# A nanobody against a plant peptidylprolyl isomerase

The surface this nanobody covers is built mostly from loops, with short stretches of helix and strand beside them. It offers a cluster of aromatic side chains, some aliphatic ones, exposed backbone and a few charges around the rim. It belongs to a peptidylprolyl isomerase from a land plant. We have no binding measurements: every structure and outcome here comes from computational prediction.

The target's sequence is MGVEKQVIRPGNGPQPRPGQKVTVHCTGYGKNGDLSQKFWSTKDPGQQPFEFTIGKGSVIKGWDEGVLGMQLGEVARLRCSPDYAYGPSGFPAWGIQPNSVLDFEIEVLSAK

The starting nanobody is EVQLVESGGGLVQAGGSLRLSCVASGIDIEDSVIAWYRQPPGNERDWVATILGGLTFYADSVKGRFTVSRDNAKNTLYLQMNSLEPEDTATYYCWDYPNEIWGQGTLVTVSS

Here is the predicted structure of the unmutated complex.
Amino acid sequence: MGVEKQVIRPGNGPQPRPGQKVTVHCTGYGKNGDLSQKFWSTKDPGQQPFEFTIGKGSVIKGWDEGVLGMQLGEVARLRCSPDYAYGPSGFPAWGIQPNSVLDFEIEVLSAK
Amino acid sequence: EVQLVESGGGLVQAGGSLRLSCVASGIDIEDSVIAWYRQPPGNERDWVATILGGLTFYADSVKGRFTVSRDNAKNTLYLQMNSLEPEDTATYYCWDYPNEIWGQGTLVTVSS
Repeated sequence: MGVEKQVIRPGNGPQPRPGQKVTVHCTGYGKNGDLSQKFWSTKDPGQQPFEFTIGKGSVIKGWDEGVLGMQLGEVARLRCSPDYAYGPSGFPAWGIQPNSVLDFEIEVLSAK
Repeated sequence: EVQLVESGGGLVQAGGSLRLSCVASGIDIEDSVIAWYRQPPGNERDWVATILGGLTFYADSVKGRFTVSRDNAKNTLYLQMNSLEPEDTATYYCWDYPNEIWGQGTLVTVSS
């Protein structure tokens, strides 16, 4: 399974390389096992774009591997199998139950 | 290999404060998705708080009393616990979401 990508808007820049700091907008879906239910977004009031170092295993595998395949400026929906998301632990802060498939709509804003 | 080591637990009076530490190795705490969980005597582990990049999340039972923070230079996550109540008595654990690794725990006993 892993991560599957559906391009929403193609990018026009390079793909990130492992070790770069990547900044994204992200909207997550899959609350209570429902891929139509949002659990979190960087676009929510009081939120900001999210920055992480790609390819380091610091974030879930779906992000690490999925965003590596995305160009700067690209918007895509990443569907992550449970083992590429939060697995058996879930993520209580966002109401993500154990063994949830999650969708993330991600826009790559920068990579440096 | 990823390791998490908790410390700072002890006996404290109700209304008191305690700061727990979680020292990480094999990952960079700055980029990590790490949570504090607690296991009250005779009960299952309950989620307490999570840090994800620059974001912090708290269980309703601890909001306003507990604060997570980190010291990137020491690769350490902290849990500042204020206004402690007997119900906060538990073994406190760190959990690293991407690597699915628990620490060994540190015991907090809050006496009335």

Residues are numbered sequentially along each chain, without an antibody numbering scheme.

At the start, the binder's Val33, Thr50, Leu52 and Tyr97 gather around the target's Phe91. Binder residues Trp47 and Phe57 cover the target's stretch from Pro92 to Trp94, and Trp95 meets the target's Ser89. At the rim, the binder's Glu30 and Asp31 form salt bridges with the target's Lys21. Each step makes one replacement in the current lead, the best design so far, and is judged against it.

## CDR3 and the neighbouring CDR1

What happens when E100R reverses a charge in the binder's CDR3? The modelled interface improves. Glu100 only grazed the target's Gly87 and Pro88, whereas Arg100 hydrogen-bonds to the backbone of Pro82, Asp83 and Ala85. Arginine's long reach and hydrogen-bond donors probably suit the carbonyl oxygens of this helical turn. E100R is carried forward.

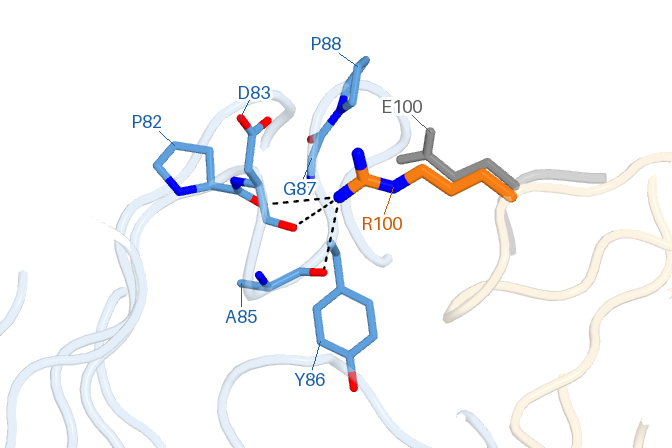
E100R beside the target's Pro82, Asp83 and Ala85, with the old side chain gray, the new one orange and target residues blue. Dashes in these pictures mark polar contacts in a single prediction; a bond that most other predictions lack is treated as absent in the text.

How does the same loop respond to a large aromatic, P98W? The design is predicted to bind far worse. Pro98 rested against the target's Ser58 and Val59, but with tryptophan the model cannot place the binder reliably. The indole may be too bulky for this spot, and proline stays.

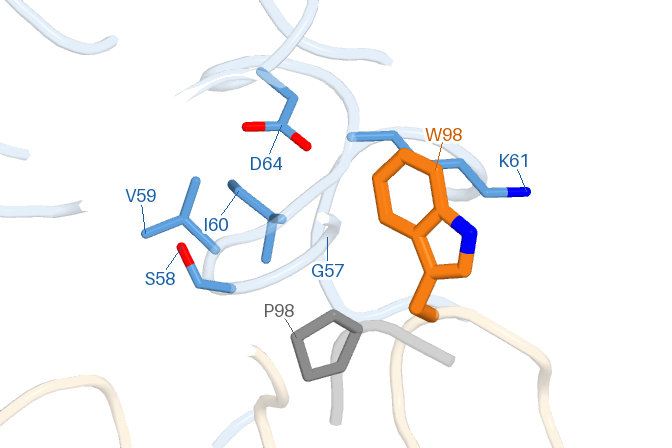
P98W with the target's Ser58, Val59 and Ile60.

In CDR1, what does the extra carbon of V33L do? The modelled interaction gets weaker. Leu33 keeps valine's contact with the target's Phe91, adds Tyr86 and makes a backbone-to-backbone hydrogen bond with Ser58. However, the binder's Leu52 loses Phe91, so leucine may gain its contacts at a neighbour's expense. Valine is retained.

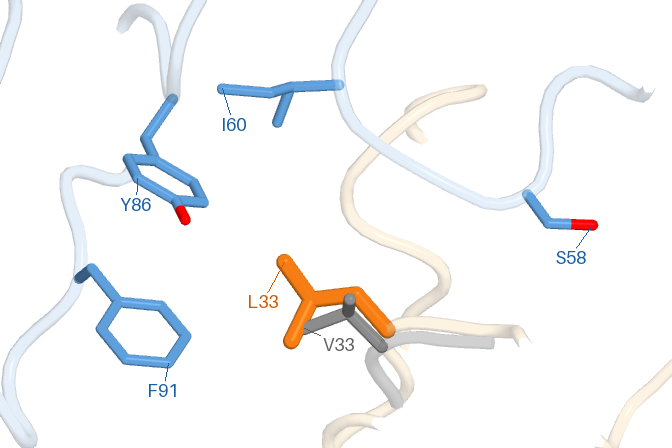
V33L among the target's Ser58, Tyr86 and Phe91.

Back in CDR3, what follows from R100N? The modelled interface deteriorates sharply. Arginine's hydrogen bonds to the target's helical turn give way to a complex with no trustworthy arrangement. Asparagine can donate hydrogen bonds too, but it is short and neutral, which suggests that reach or charge matters. Arg100 remains.

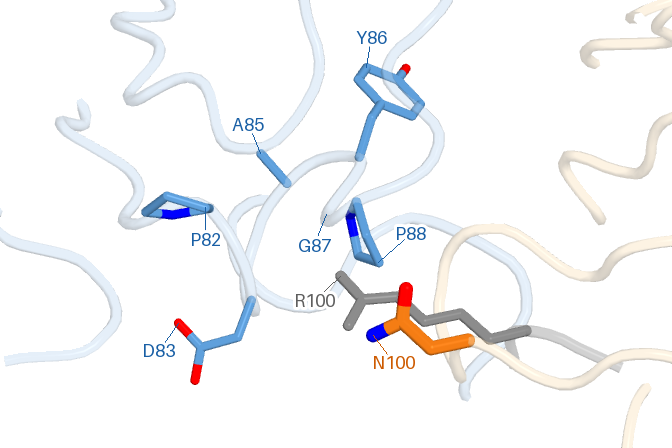
R100N near the target's Pro82, Asp83 and Ala85.

And if CDR1 takes isoleucine, V33I? The design is predicted to bind about as well as the current lead. Ile33 lies against the target's Phe91 as valine did, and the binder's Arg100 gains a salt bridge with the target's Asp83, to no net benefit. Valine and isoleucine both branch next to the backbone, a shape that may fit here better than leucine's. The lead keeps valine.

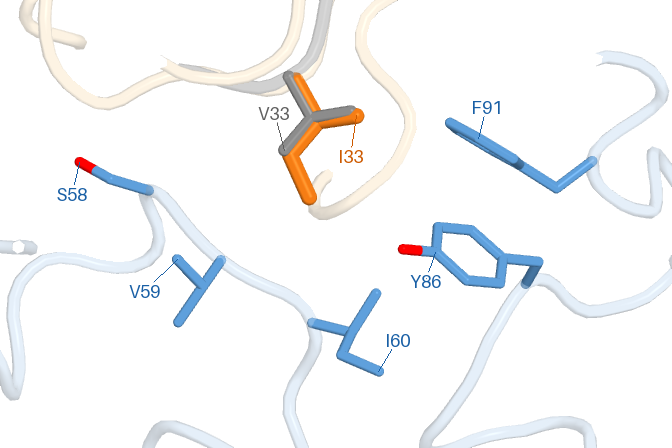
V33I with the target's Tyr86 and Phe91.

## Around the target's aromatic cluster

What does a larger ring in CDR3, Y97W, bring? A much weaker modelled interaction. The binder's Tyr97 sits against the target's Tyr86 and Phe91, while the tryptophan version yields no dependable pose. Perhaps the fused rings cannot fit the space that tyrosine occupies, and the replacement is dropped.

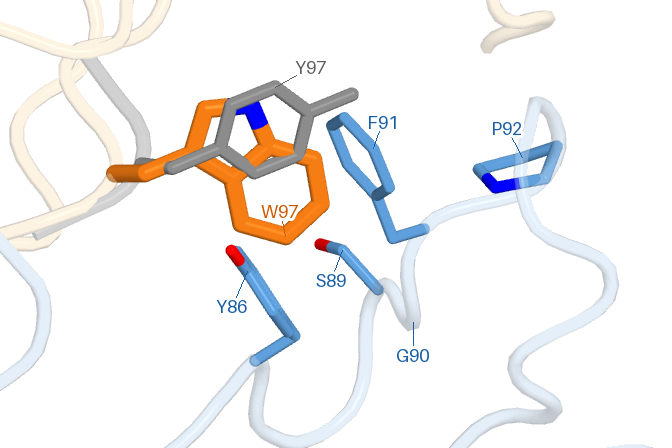
Y97W beside the target's Tyr86 and Phe91.

In CDR2, does it matter if L52I moves a branch along the side chain? The modelled interface is essentially unchanged. Both residues touch the target's Phe50, Phe91 and Trp94, so this greasy patch seems to accept either shape at this size. Leucine stays in the current lead.

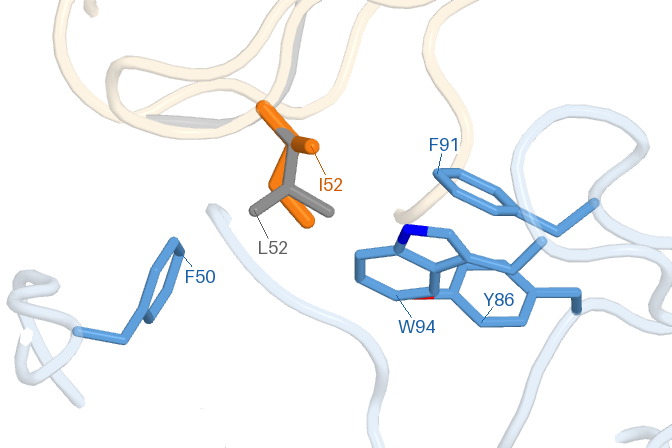
L52I against the target's Phe50, Phe91 and Trp94.

What about exchanging a CDR3 ring for a small amide, Y97N? This design is predicted to bind worse. Asn97 still touches the target's Tyr86 and forms hydrogen bonds with its backbone and with Ser89. The binder's Asp31 also picks up contacts with the target's Phe52 and Thr53. But neither position 97 nor the binder's Val33 now touches Phe91, and the new bonds apparently cannot repay that loss. Tyrosine is kept.

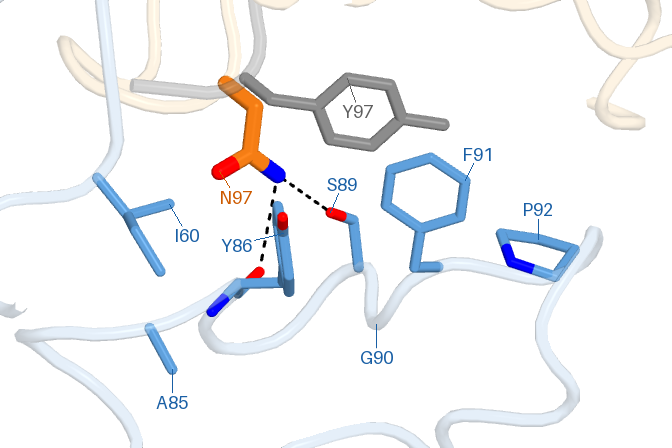
Y97N with the target's Tyr86, Ser89 and Phe91.

Suppose Y97F keeps the ring and removes only the hydroxyl: what then? The modelled interface deteriorates. Phe97 meets the target's Tyr86 and Phe91 just as tyrosine does, so the contacts do not explain the difference. The hydroxyl seems to contribute something, and Tyr97 stays.

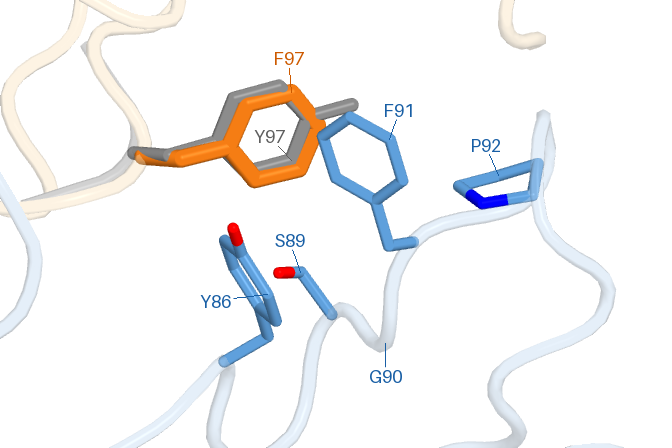
Y97F next to the target's Tyr86 and Phe91.

## The Gly57–Ile60 loop and the aromatics beside it

How does S32N, in the binder's CDR1, fare? The modelled interaction weakens. Ser32 brushes the target's Ser58, and Asn32 makes only glancing contact with Gly57 and Ser58. Elsewhere the binder's Arg100 gains a salt bridge with the target's Asp83, but its Asn99 loses a hydrogen bond to the backbone of the target's Gly57. The larger side chain may disturb the adjacent CDR3, and serine is retained.

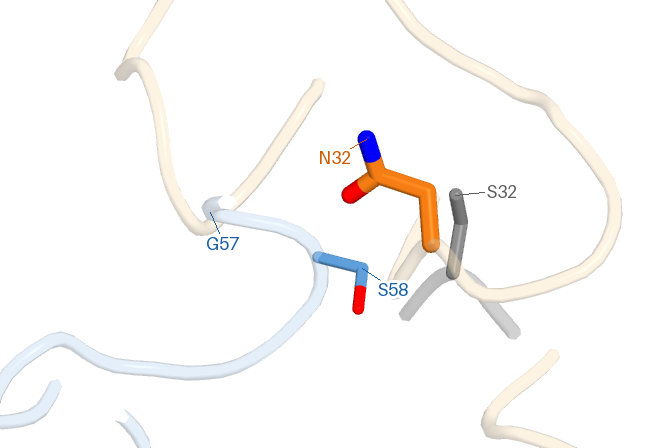
S32N by the target's Gly57 and Ser58.

What does a flexible hydrophobic chain do in CDR3, with Y97M? Predicted binding is far worse. Where tyrosine lay against the target's Tyr86 and Phe91, methionine leaves the binder without a convincing placement. Hydrophobicity alone appears insufficient, and the current lead stands.

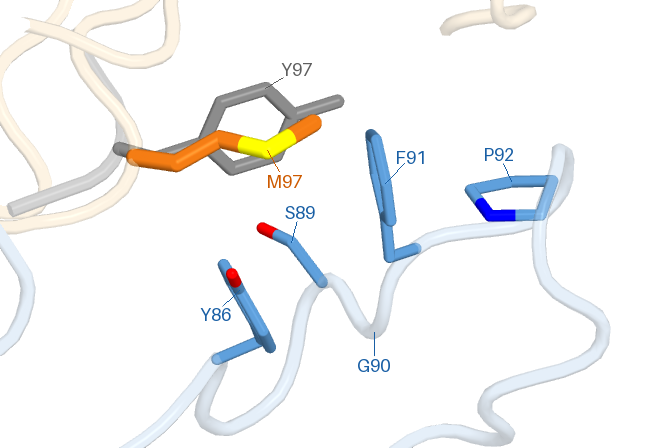
Y97M with the target's Tyr86 and Phe91.

What if L52S makes a CDR2 side chain small and polar? The modelled interface deteriorates badly. Leucine touched the target's Phe50, Phe91 and Trp94, and with serine the model settles on no reliable complex. Serine probably leaves those rings poorly covered, so Leu52 remains.

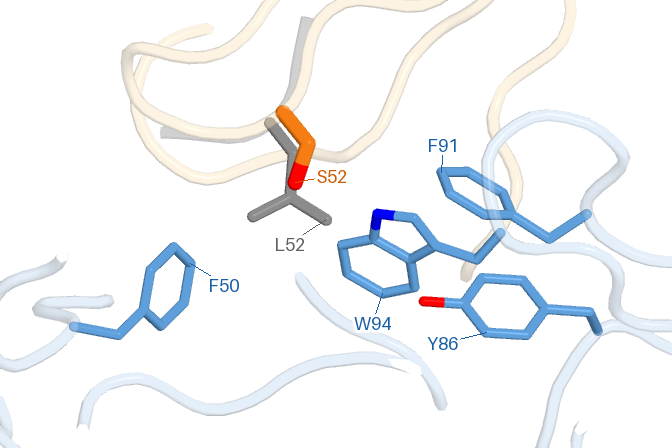
L52S facing the target's Phe50, Phe91 and Trp94.

What comes of putting a branched aliphatic residue in CDR3, P98I? The modelled interaction gets stronger. Proline touched the target's Ser58 and Val59, while isoleucine touches Val59 and Ile60, a plausible hydrophobic match without tryptophan's bulk.

The rim shifts too. The binder's Asp31 gives up the target's Lys21 and Thr53 for a salt bridge with Lys56, and the binder's Asn99 loses its hydrogen bond to the target's Gly57. The benefit may therefore extend beyond the local packing. P98I joins E100R in the current lead.

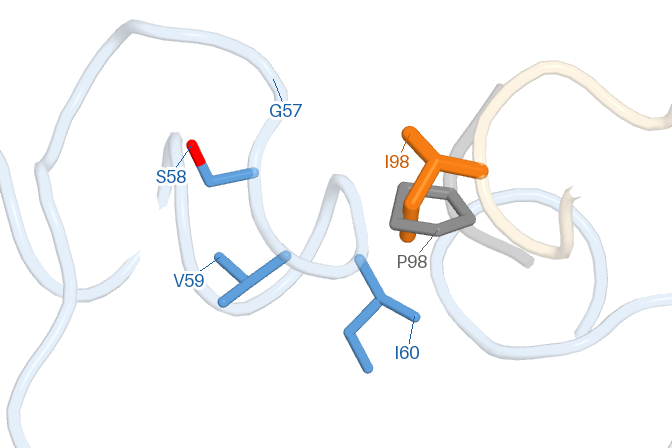
P98I alongside the target's Ser58, Val59 and Ile60.

How does CDR2 take an added aromatic, L52W? The design is predicted to bind worse. Trp52 keeps the target's Phe50 and Trp94 and reaches Trp40, but it loses Phe91. The binder's Ile98 gains a contact with the target's Ser58. Taken with isoleucine and serine, this suggests that position 52 needs a medium-sized hydrophobe that stays against Phe91. Leucine is kept.

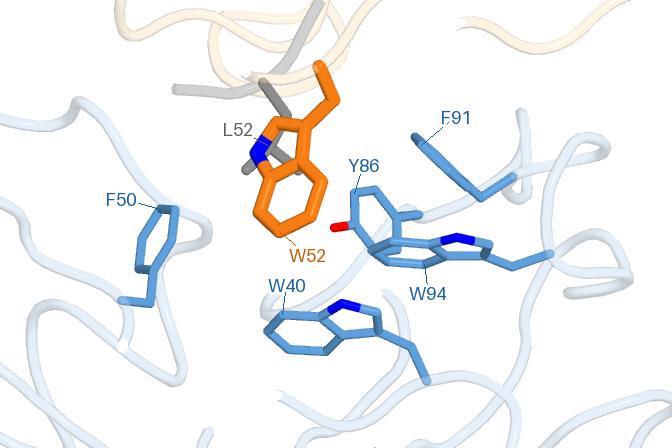
L52W among the target's Trp40, Phe50, Phe91 and Trp94.

## Along Tyr86 and across to Trp40

What happens when Y97I trades a CDR3 ring for a branched chain? The modelled interaction gets much weaker. Ile97 still touches the target's Tyr86 and Phe91, so the identity of its partners cannot account for the drop. A flat ring may fit them more closely, and tyrosine stays.

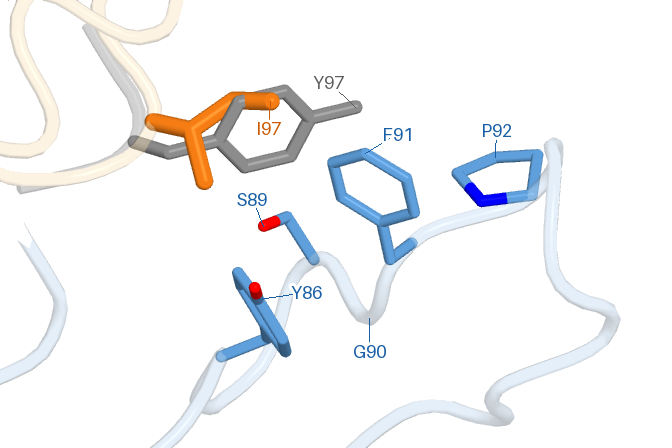
Y97I against the target's Tyr86 and Phe91.

And a negative charge at the same position, Y97D? The modelled interface deteriorates severely. Tyrosine's packing with the target's Tyr86 and Phe91 gives way to an uncertain pose, perhaps because burying a carboxylate beside those rings is costly. Tyr97 remains, and the variants together suggest that its size, flat ring and uncharged polar tip all matter.

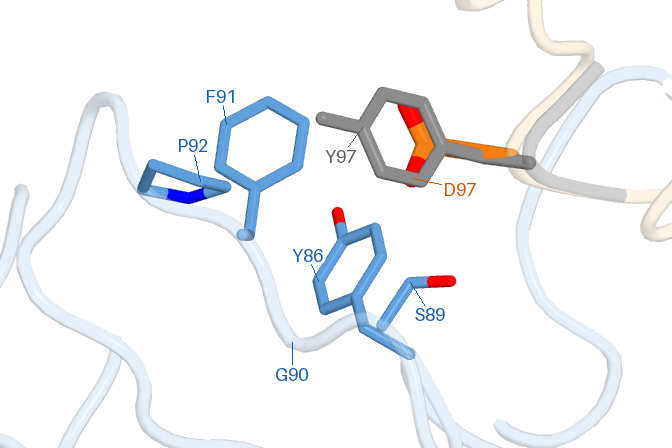
Y97D near the target's Tyr86 and Phe91.

Further along CDR3, what does R100F do? Predicted binding gets worse. In the current lead, Arg100 hydrogen-bonds to the backbone of the target's Asp83 and Ala85, whereas phenylalanine lies against Tyr86, Gly87 and Pro88. The binder's Asp28 and Asp31 also lose their salt bridges with the target's Lys56. Packing seems a poor substitute for a long, positively charged donor, so arginine is retained.

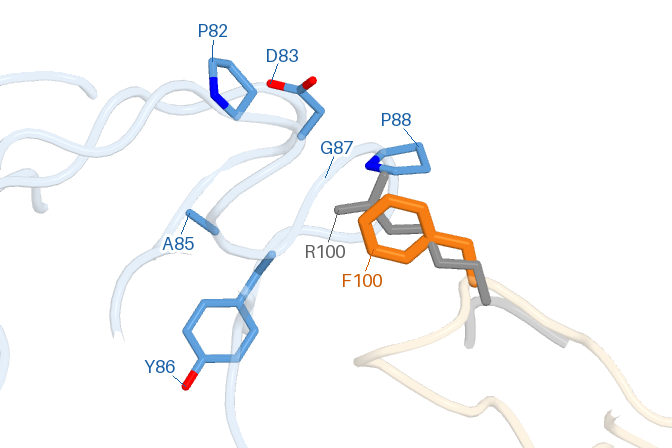
R100F with the target's Asp83, Ala85, Tyr86, Gly87 and Pro88.

In CDR2, what is the effect of an unbranched side chain, L55M? The modelled interface improves. Leucine and methionine both rest on the target's Trp40, so no new partner explains the gain. Methionine's flexibility and polarizable sulfur may let it settle more snugly on the indole. L55M is carried forward.

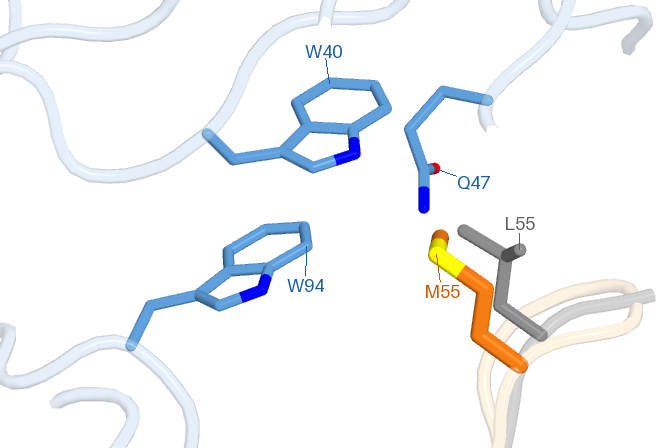
L55M beside the target's Trp40.

## The interface as a whole

The best design carries L55M, P98I and E100R. It is predicted to bind far better than the starting nanobody, and its interface is modelled with confidence.

Its sequence is EVQLVESGGGLVQAGGSLRLSCVASGIDIEDSVIAWYRQPPGNERDWVATILGGMTFYADSVKGRFTVSRDNAKNTLYLQMNSLEPEDTATYYCWDYINRIWGQGTLVTVSS

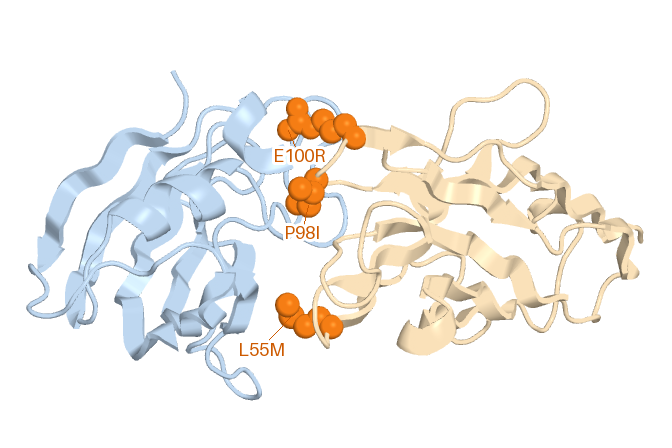
The whole final complex, with the target pale blue, the binder pale orange and the side chains that differ from the start as orange spheres.

So what does this target want from a binder? The predictions favor close hydrophobic cover of its aromatic cluster, especially Phe91. On the binder, that means tyrosine at 97, valine or isoleucine at 33, and leucine or isoleucine at 52. The binder's Trp47, Thr50, Phe57 and Trp95 complete this face, though they were never varied.

Around that centre, the predictions favor methionine at 55 against the target's Trp40, isoleucine at 98 against Val59 and Ile60, and arginine at 100 reaching the backbone of Asp83 and Ala85. At the rim, the binder's Asp28 and Asp31 pair with the target's Lys56, although their contribution was not tested separately.

The predictions argue against tryptophan at 52 or 98, leucine at 33, serine at 52, asparagine at 32, an acidic, short or aromatic residue at 100, and every substitute tried for Tyr97. Above all, they disfavor designs that gain contacts elsewhere while loosening the packing around the target's Phe91.